A nanobody against Stage V sporulation protein G

Our starting design is a nanobody that sits mainly against a helix of its target, Stage V sporulation protein G from Nitrospinota.

Here is the target: MTITEVKIYPFDSGEPDSSLRAFADVTLEQTILLKGFRILAAKNGGLFVGFPSRKGKDGKFYDMVEIKSVDLQSNLKSAILAAYRVYS

And here is the nanobody: ELQLVESGGGLVQAGGSLTVSCAASGRTISNDVMGWSRQAPGKERELVAVILSNGLTAYADTVKGRFTISRDNAKNTLYLQMNSLKPEDTAMYYCAAIYPDEPGRDYWGQGTQVTVSG

Structure prediction before any mutation:
Amino acid sequence: MTITEVKIYPFDSGEPDSSLRAFADVTLEQTILLKGFRILAAKNGGLFVGFPSRKGKDGKFYDMVEIKSVDLQSNLKSAILAAYRVYS
Amino acid sequence: ELQLVESGGGLVQAGGSLTVSCAASGRTISNDVMGWSRQAPGKERELVAVILSNGLTAYADTVKGRFTISRDNAKNTLYLQMNSLKPEDTAMYYCAAIYPDEPGRDYWGQGTQVTVSG
């Protein structure tokens, strides 16, 4: 399963403690658009990816998409973060 | 240990074209995320192009449509084709092995100077 496009949407909340840096939308096989990945900063200078999620009534976030392939999951994270780093 | 050696830089007139190359040794780069960064005098280093192991590419808006990153896995070599060069493209260009989730782990070569006049 091939990633065919990544689009980055920068986000600045204006709050100094916010870890959220951007959103990403990913197209698979030129056919399936997964929307709402998040690019998050760790305090150690690292970056990580949040999967599309919804807020439950309890205020917690629950993933809407689960990628069962370890290789595809790794490729998604790498593609999103590489695109973000070039964008910024 | 990985070593990256850039070459092909030089002086070129505005509107011209230039290809810079990066020879990798010590290990193969075919499964790596690779990129080109540049640093102009008095400015921060910026990542302008990346290529993933599957061949997907991404570019900074400032170079999109003018620059093309490519990799020849058989030669263990990364390229940057630069077209429609502008004076603001003048910079030291660095080949890089990129760790997308850990920017502090990125590894750069020594760089090759590109100077665009006119």
């Amino acid at each position: 399963m091939t990633i065919t496009e990544v689009k980055i949407y920068p986000f600045d909340s204006g709050e100094p403690d916010s870890s959220l840096r951007a959103f990403a939308d990913v197209t698979l096989e030129q056919t399936i658009l997964l929307k709402g990945f998040r690019i998050l900063a760790a305090k150690n200078g690292g970056l990580f990816v949040g999967f599309p999620s919804r807020k439950g009534k309890d205020g917690k976030f629950y993933d809407m998409v689960e990628i069962k392939s370890v290789d595809l999951q790794s490729n998604l994270k790498s593609a999103i973060l590489a695109a973000y780093r070039v964008y910024s | 240990e990985l070593q990256l050696v850039e070459s092909g830089g030089g002086l070129v007139q505005a509107g011209g074209s230039l290809t810079v190359s990066c020879a990798a040794s010590g290990r193969t780069i075919s499964n790596d995320v690779m990129g080109w960064s540049r640093q102009a005098p008095g400015k921060e280093r910026e990542l302008v192009a990346v290529i993933l192991s599957n061949g997907l590419t991404a570019y900074a808006d400032t170079v999109k449509g003018r620059f093309t990153i490519s990799r020849d896995n058989a030669k263990n070599t990364l390229y940057l084709q630069m077209n429609s060069l502008k004076p603001e493209d003048t910079a030291m260009y660095y080949c890089a092995a990129i760790y997308p989730d850990e920017p502090g782990r990125d590894y750069w070569g020594q760089g090759t100077q590109v100077t665009v006049s006119g």

Numbering runs sequentially along each chain, without an antibody scheme. The binder's framework residue L47, with V50 and L52 of CDR2, covers target A79, A82, R85 and V86. From CDR3, P100 rests on the same helix, D101 pairs with a target strand, and Y99, P103 and D106 gather around target R85.

The structures are computed, so every effect on binding is a prediction too. Each design makes one substitution in the parent, the best design so far.

1. With V50E, the binder is expected to bind far less tightly. The parent's valine lies against target A82 and V86, whereas the glutamate version finds no reliable placement. The likely problem is a charge pushed into a nonpolar patch.

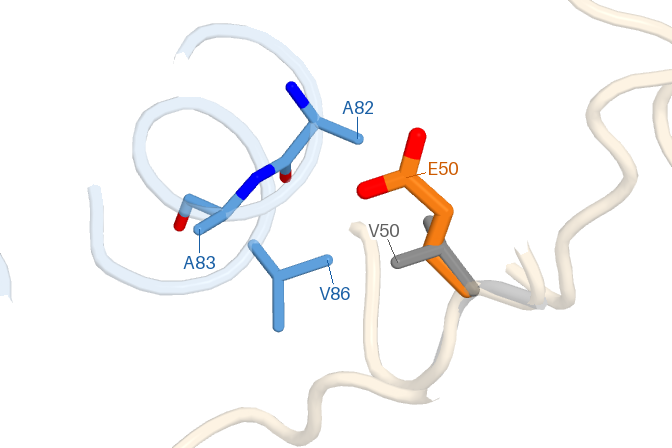
V50E on the parent's pose, with the old side chain gray, the new one orange, and target A82, A83 and V86 blue. Dashes in these pictures mark polar contacts in a single prediction; the text counts only contacts that most of the models share.

2. Under Y99I, predicted affinity moves sharply downward. Binder Y99 hydrogen-bonds through its backbone to target R85, and with isoleucine no convincing complex emerges. Isoleucine has the same backbone atoms, so the tyrosine side chain may be helping to shape CDR3.

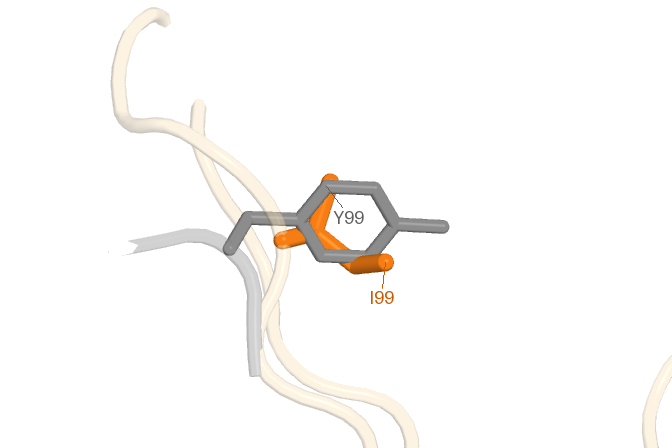
Y99I on the parent's pose, with no target residue close enough to draw.

3. If you make V50W, modelled binding goes down steeply. Valine's fit against target A82 and V86 gives way to an uncertain pose. Tryptophan is hydrophobic but large, so this site appears to reject bulk as well as charge.

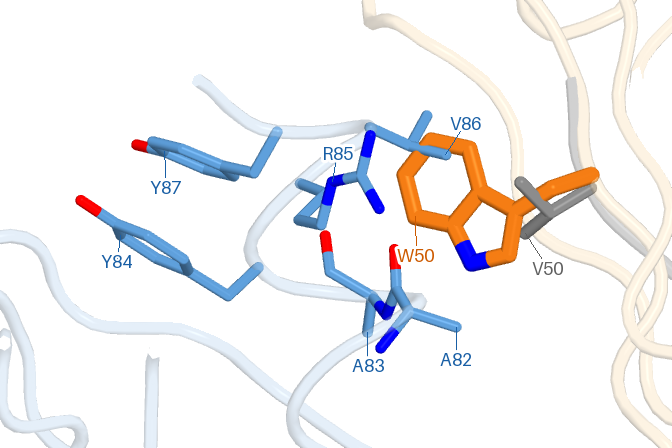
V50W on the parent's pose, beside target A82 through Y87.

4. With D106T, we expect much weaker binding. The aspartate forms a salt bridge with target R85, which neutral threonine cannot do, and the binder no longer settles into a dependable position. That suggests the charge pair is an anchor.

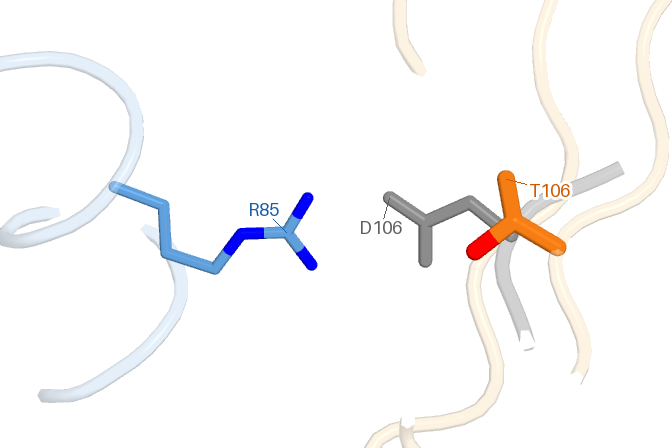
D106T on the parent's pose, with target R85.

5. Under L52D, computed affinity moves downward. Leucine leans on target A79, while aspartate only grazes it. An alanine's methyl group presumably offers a carboxylate little in return for the water it must shed.

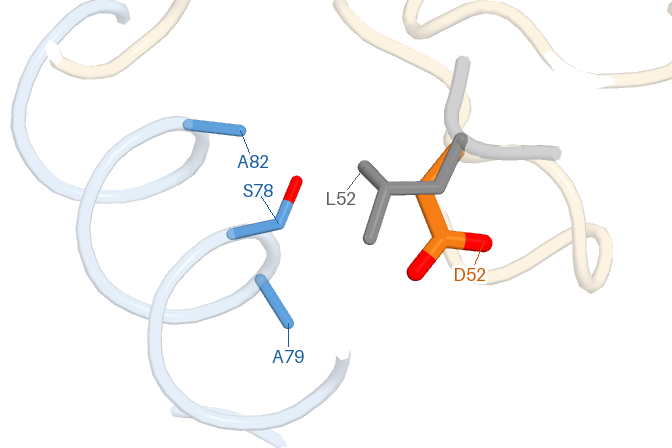
L52D beside target S78, A79 and A82.

6. If you make N54D, predicted binding stays about where it is. Neither residue at this CDR2 position keeps a lasting contact with the target. Binder L52 picks up target S78, and binder L56 reaches target I3, but with no net benefit, so we keep the parent.

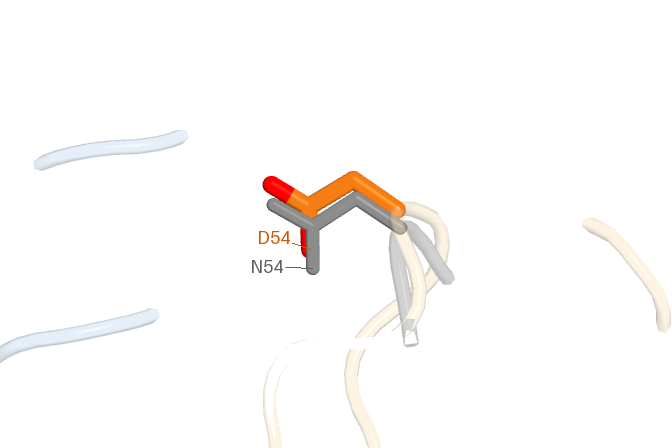
N54D, with no target residue within drawing range.

7. With D106W, the binder is expected to hold far less tightly. The parent's salt bridge to target R85 becomes impossible, and the pose is unreliable. Aromatic rings can stack against arginine, but here that seems no replacement for a negative charge.

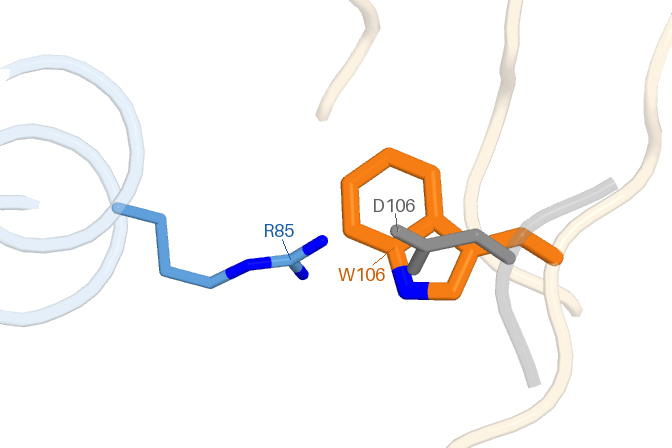
D106W on the parent's pose, next to target R85.

8. Under Y99N, modelled affinity drops a long way. Where the parent has its backbone hydrogen bond to target R85, this design has no trustworthy arrangement to inspect. A small polar residue does poorly here, as does a branched nonpolar one, which points toward a need for the ring.

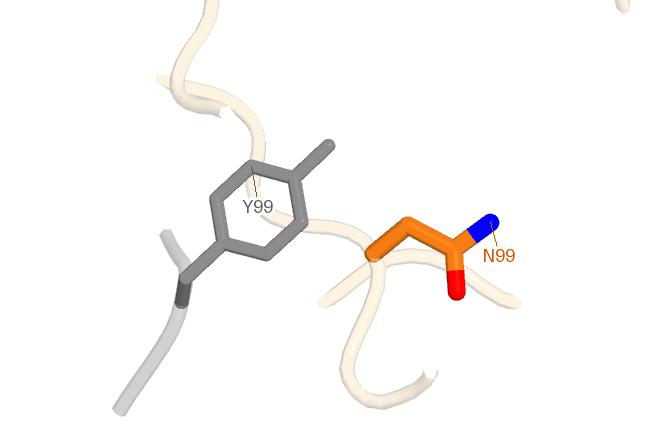
Y99N on the parent's pose, with no target residue near enough to show.

9. If you make I98F, computed binding falls sharply. This CDR3 isoleucine only brushes target R85, yet phenylalanine leaves the binder without a clear placement. So faint a contact doesn't explain the loss, though the larger side chain might disturb the loop.

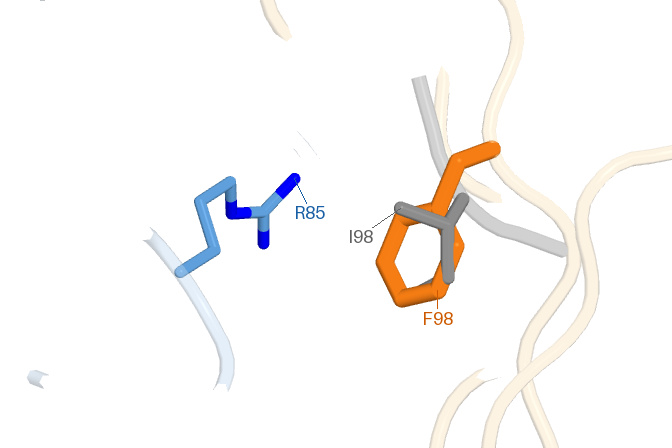
I98F on the parent's pose, with target R85.

10. With A58F, the binder is expected to bind far more tightly. In CDR2, alanine scarcely reaches target A83 and V86. Phenylalanine presses against both, and against V6 and A82 as well. Meanwhile, binder L56 gains target I3, and binder V50 loses target A82. The ring probably fills vacant hydrophobic space between helix and strand. This design becomes the parent.

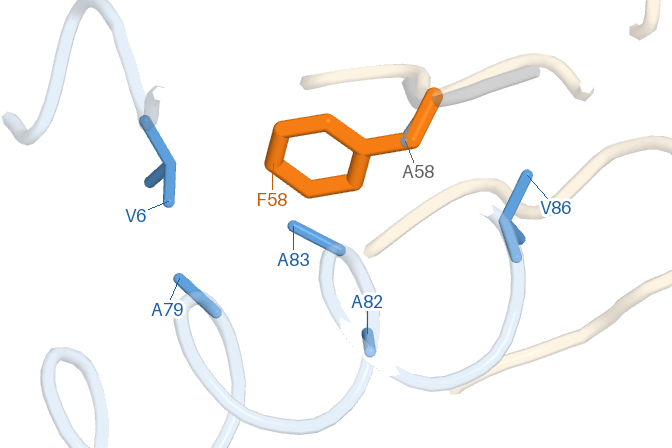
A58F among target V6, A79, A82, A83 and V86.

11. Under Y99F, predicted affinity hardly moves. The backbone hydrogen bond to target R85 survives, so the hydroxyl looks dispensable. Taken with isoleucine and asparagine in the earlier parent, this suggests that the aromatic ring is what counts. The parent keeps its tyrosine.

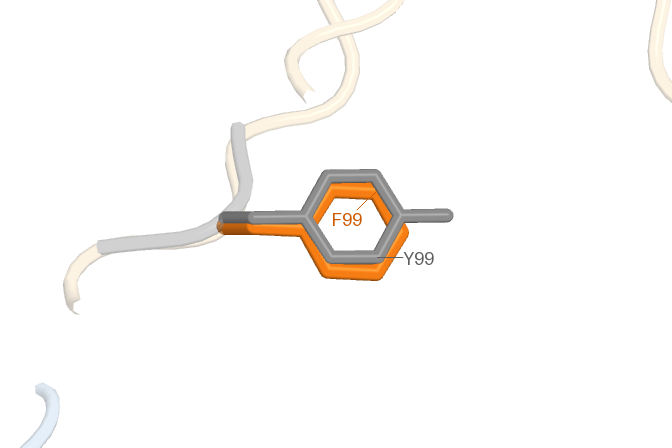
Y99F, with no target residue close enough to draw.

12. If you make D101I, modelled binding stays roughly level. Aspartate makes a backbone-to-backbone hydrogen bond with the target's L47, whereas isoleucine lies against target K77 and S78. Binder F58 also loses target A82, and binder Y99 and P103 lose their hydrogen bond and packing, respectively, with target R85. The new packing may offset those losses. We don't carry the substitution forward.

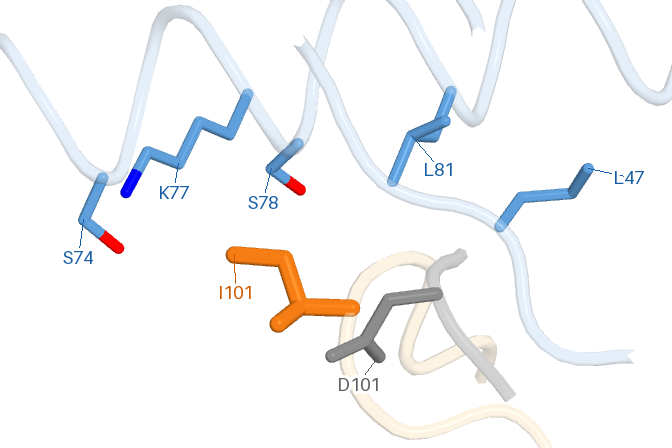
D101I with target L47, S74, K77, S78 and L81.

13. With P100A, we expect looser binding. Proline touches target S78 and L81 in this parent. Alanine keeps only L81, and binder F58 slips off target A82. Proline's ring plausibly supplies both packing surface and stiffness to CDR3.

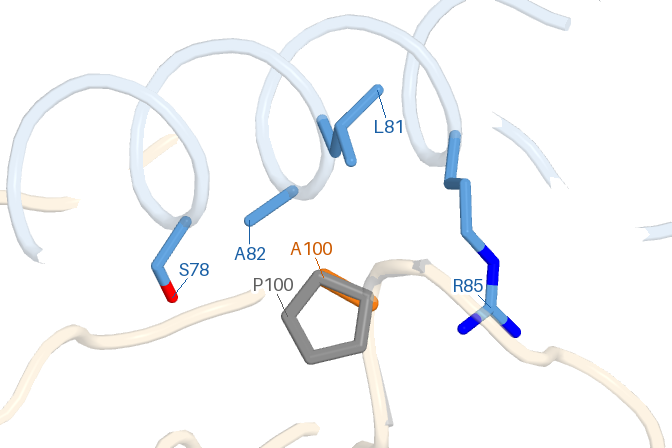
P100A beside target S78, L81, A82 and R85.

14. Under N54S, computed affinity moves upward. Asparagine skims target T2 and I3 in this parent, and serine has no persistent contact, but binder F58 now reaches target A79. Perhaps the smaller residue lets CDR2 settle, as the asparagine-sized aspartate did not in the earlier parent. This design, carrying A58F+N54S, becomes the parent.

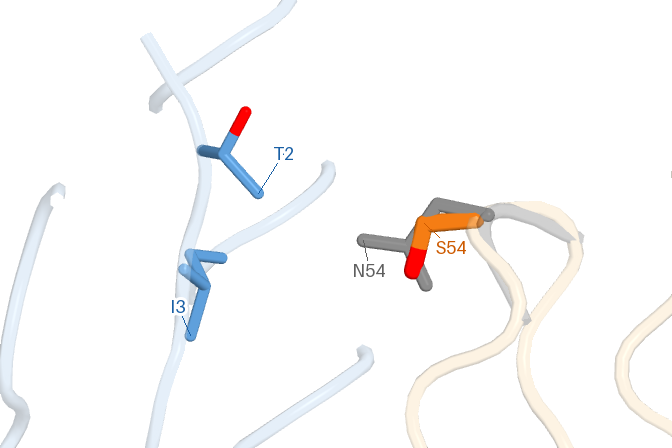
N54S near target T2 and I3.

15. If you make D106L, predicted binding goes down steeply. Leucine is branched much like aspartate but cannot form the salt bridge to target R85, and no credible complex results. Threonine, tryptophan and leucine differ widely in shape, so the missing charge is the likeliest common cause.

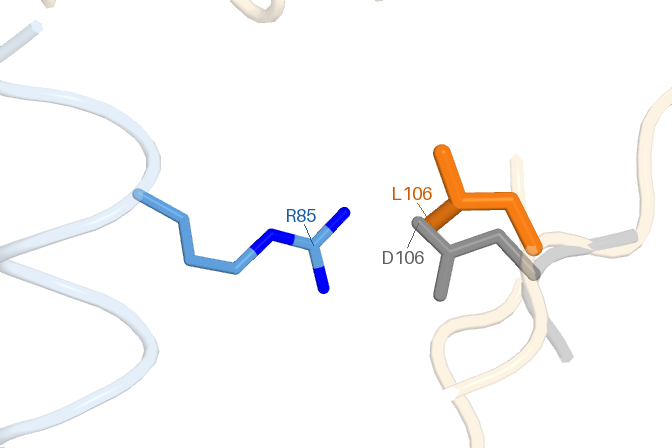
D106L on the parent's pose, with target R85.

16. With L56R, the binder is expected to bind less tightly. Leucine rests against target I3. Arginine instead hydrogen-bonds to the backbone of target I3 and T4 and lies along T4, while binder P100 loses target A82. Those bonds compete with water and apparently don't repay the lost hydrophobic packing.

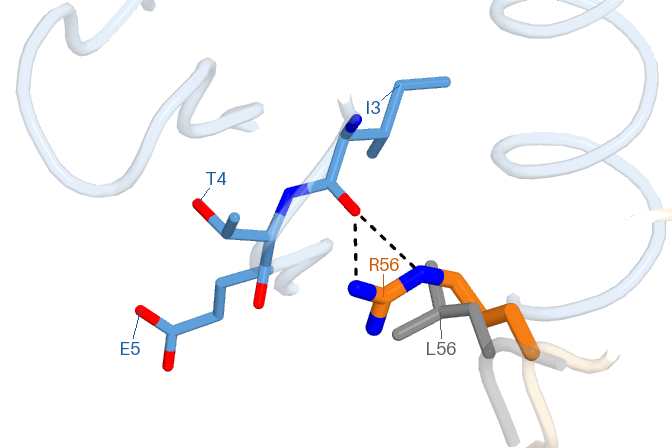
L56R alongside target I3, T4 and E5.

17. Under R105K, modelled affinity is essentially unchanged. Neither side chain at this CDR3 position engages the target consistently, and both are positive, so the interface probably sees little difference. The parent stays as it is.

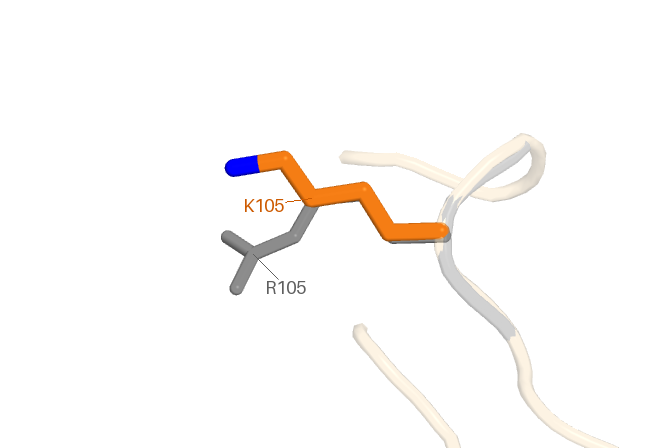
R105K, with no target residue near enough to show.

The best design overall is therefore A58F+N54S, which has a confidently modelled interface and is predicted to bind far better than the starting design.

Here is its sequence: ELQLVESGGGLVQAGGSLTVSCAASGRTISNDVMGWSRQAPGKERELVAVILSSGLTFYADTVKGRFTISRDNAKNTLYLQMNSLKPEDTAMYYCAAIYPDEPGRDYWGQGTQVTVSG

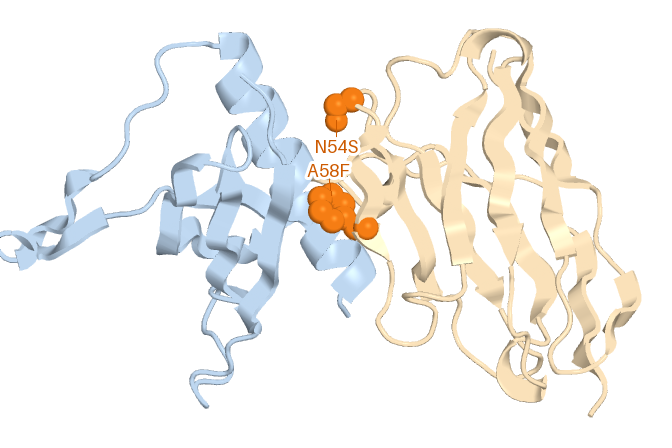
The whole final complex, with the target pale blue, the binder pale orange, and the side chains changed by A58F+N54S as orange spheres.

So what does this target want? The predictions favor hydrophobic cover over its helix and the neighboring surface, sized to fit each site. That means phenylalanine at binder position 58, spanning target V6, A79, A82, A83 and V86, and a compact valine at binder position 50. It also means leucines at binder positions 52 and 56, against target A79 and I3. Binder L47 and P103 add packing around target R85, though neither is varied here.

In the binder's CDR3, the predictions favor aspartate at 106 to pair with target R85, an aromatic ring at 99, and proline at 100. Position 101 tolerates either aspartate or isoleucine, and at the edge of the interface, a small serine is preferred at CDR2 position 54. They argue against putting charge at binder positions 50, 52 or 56, adding bulky rings at 50 or 98, and giving up the negative charge at 106.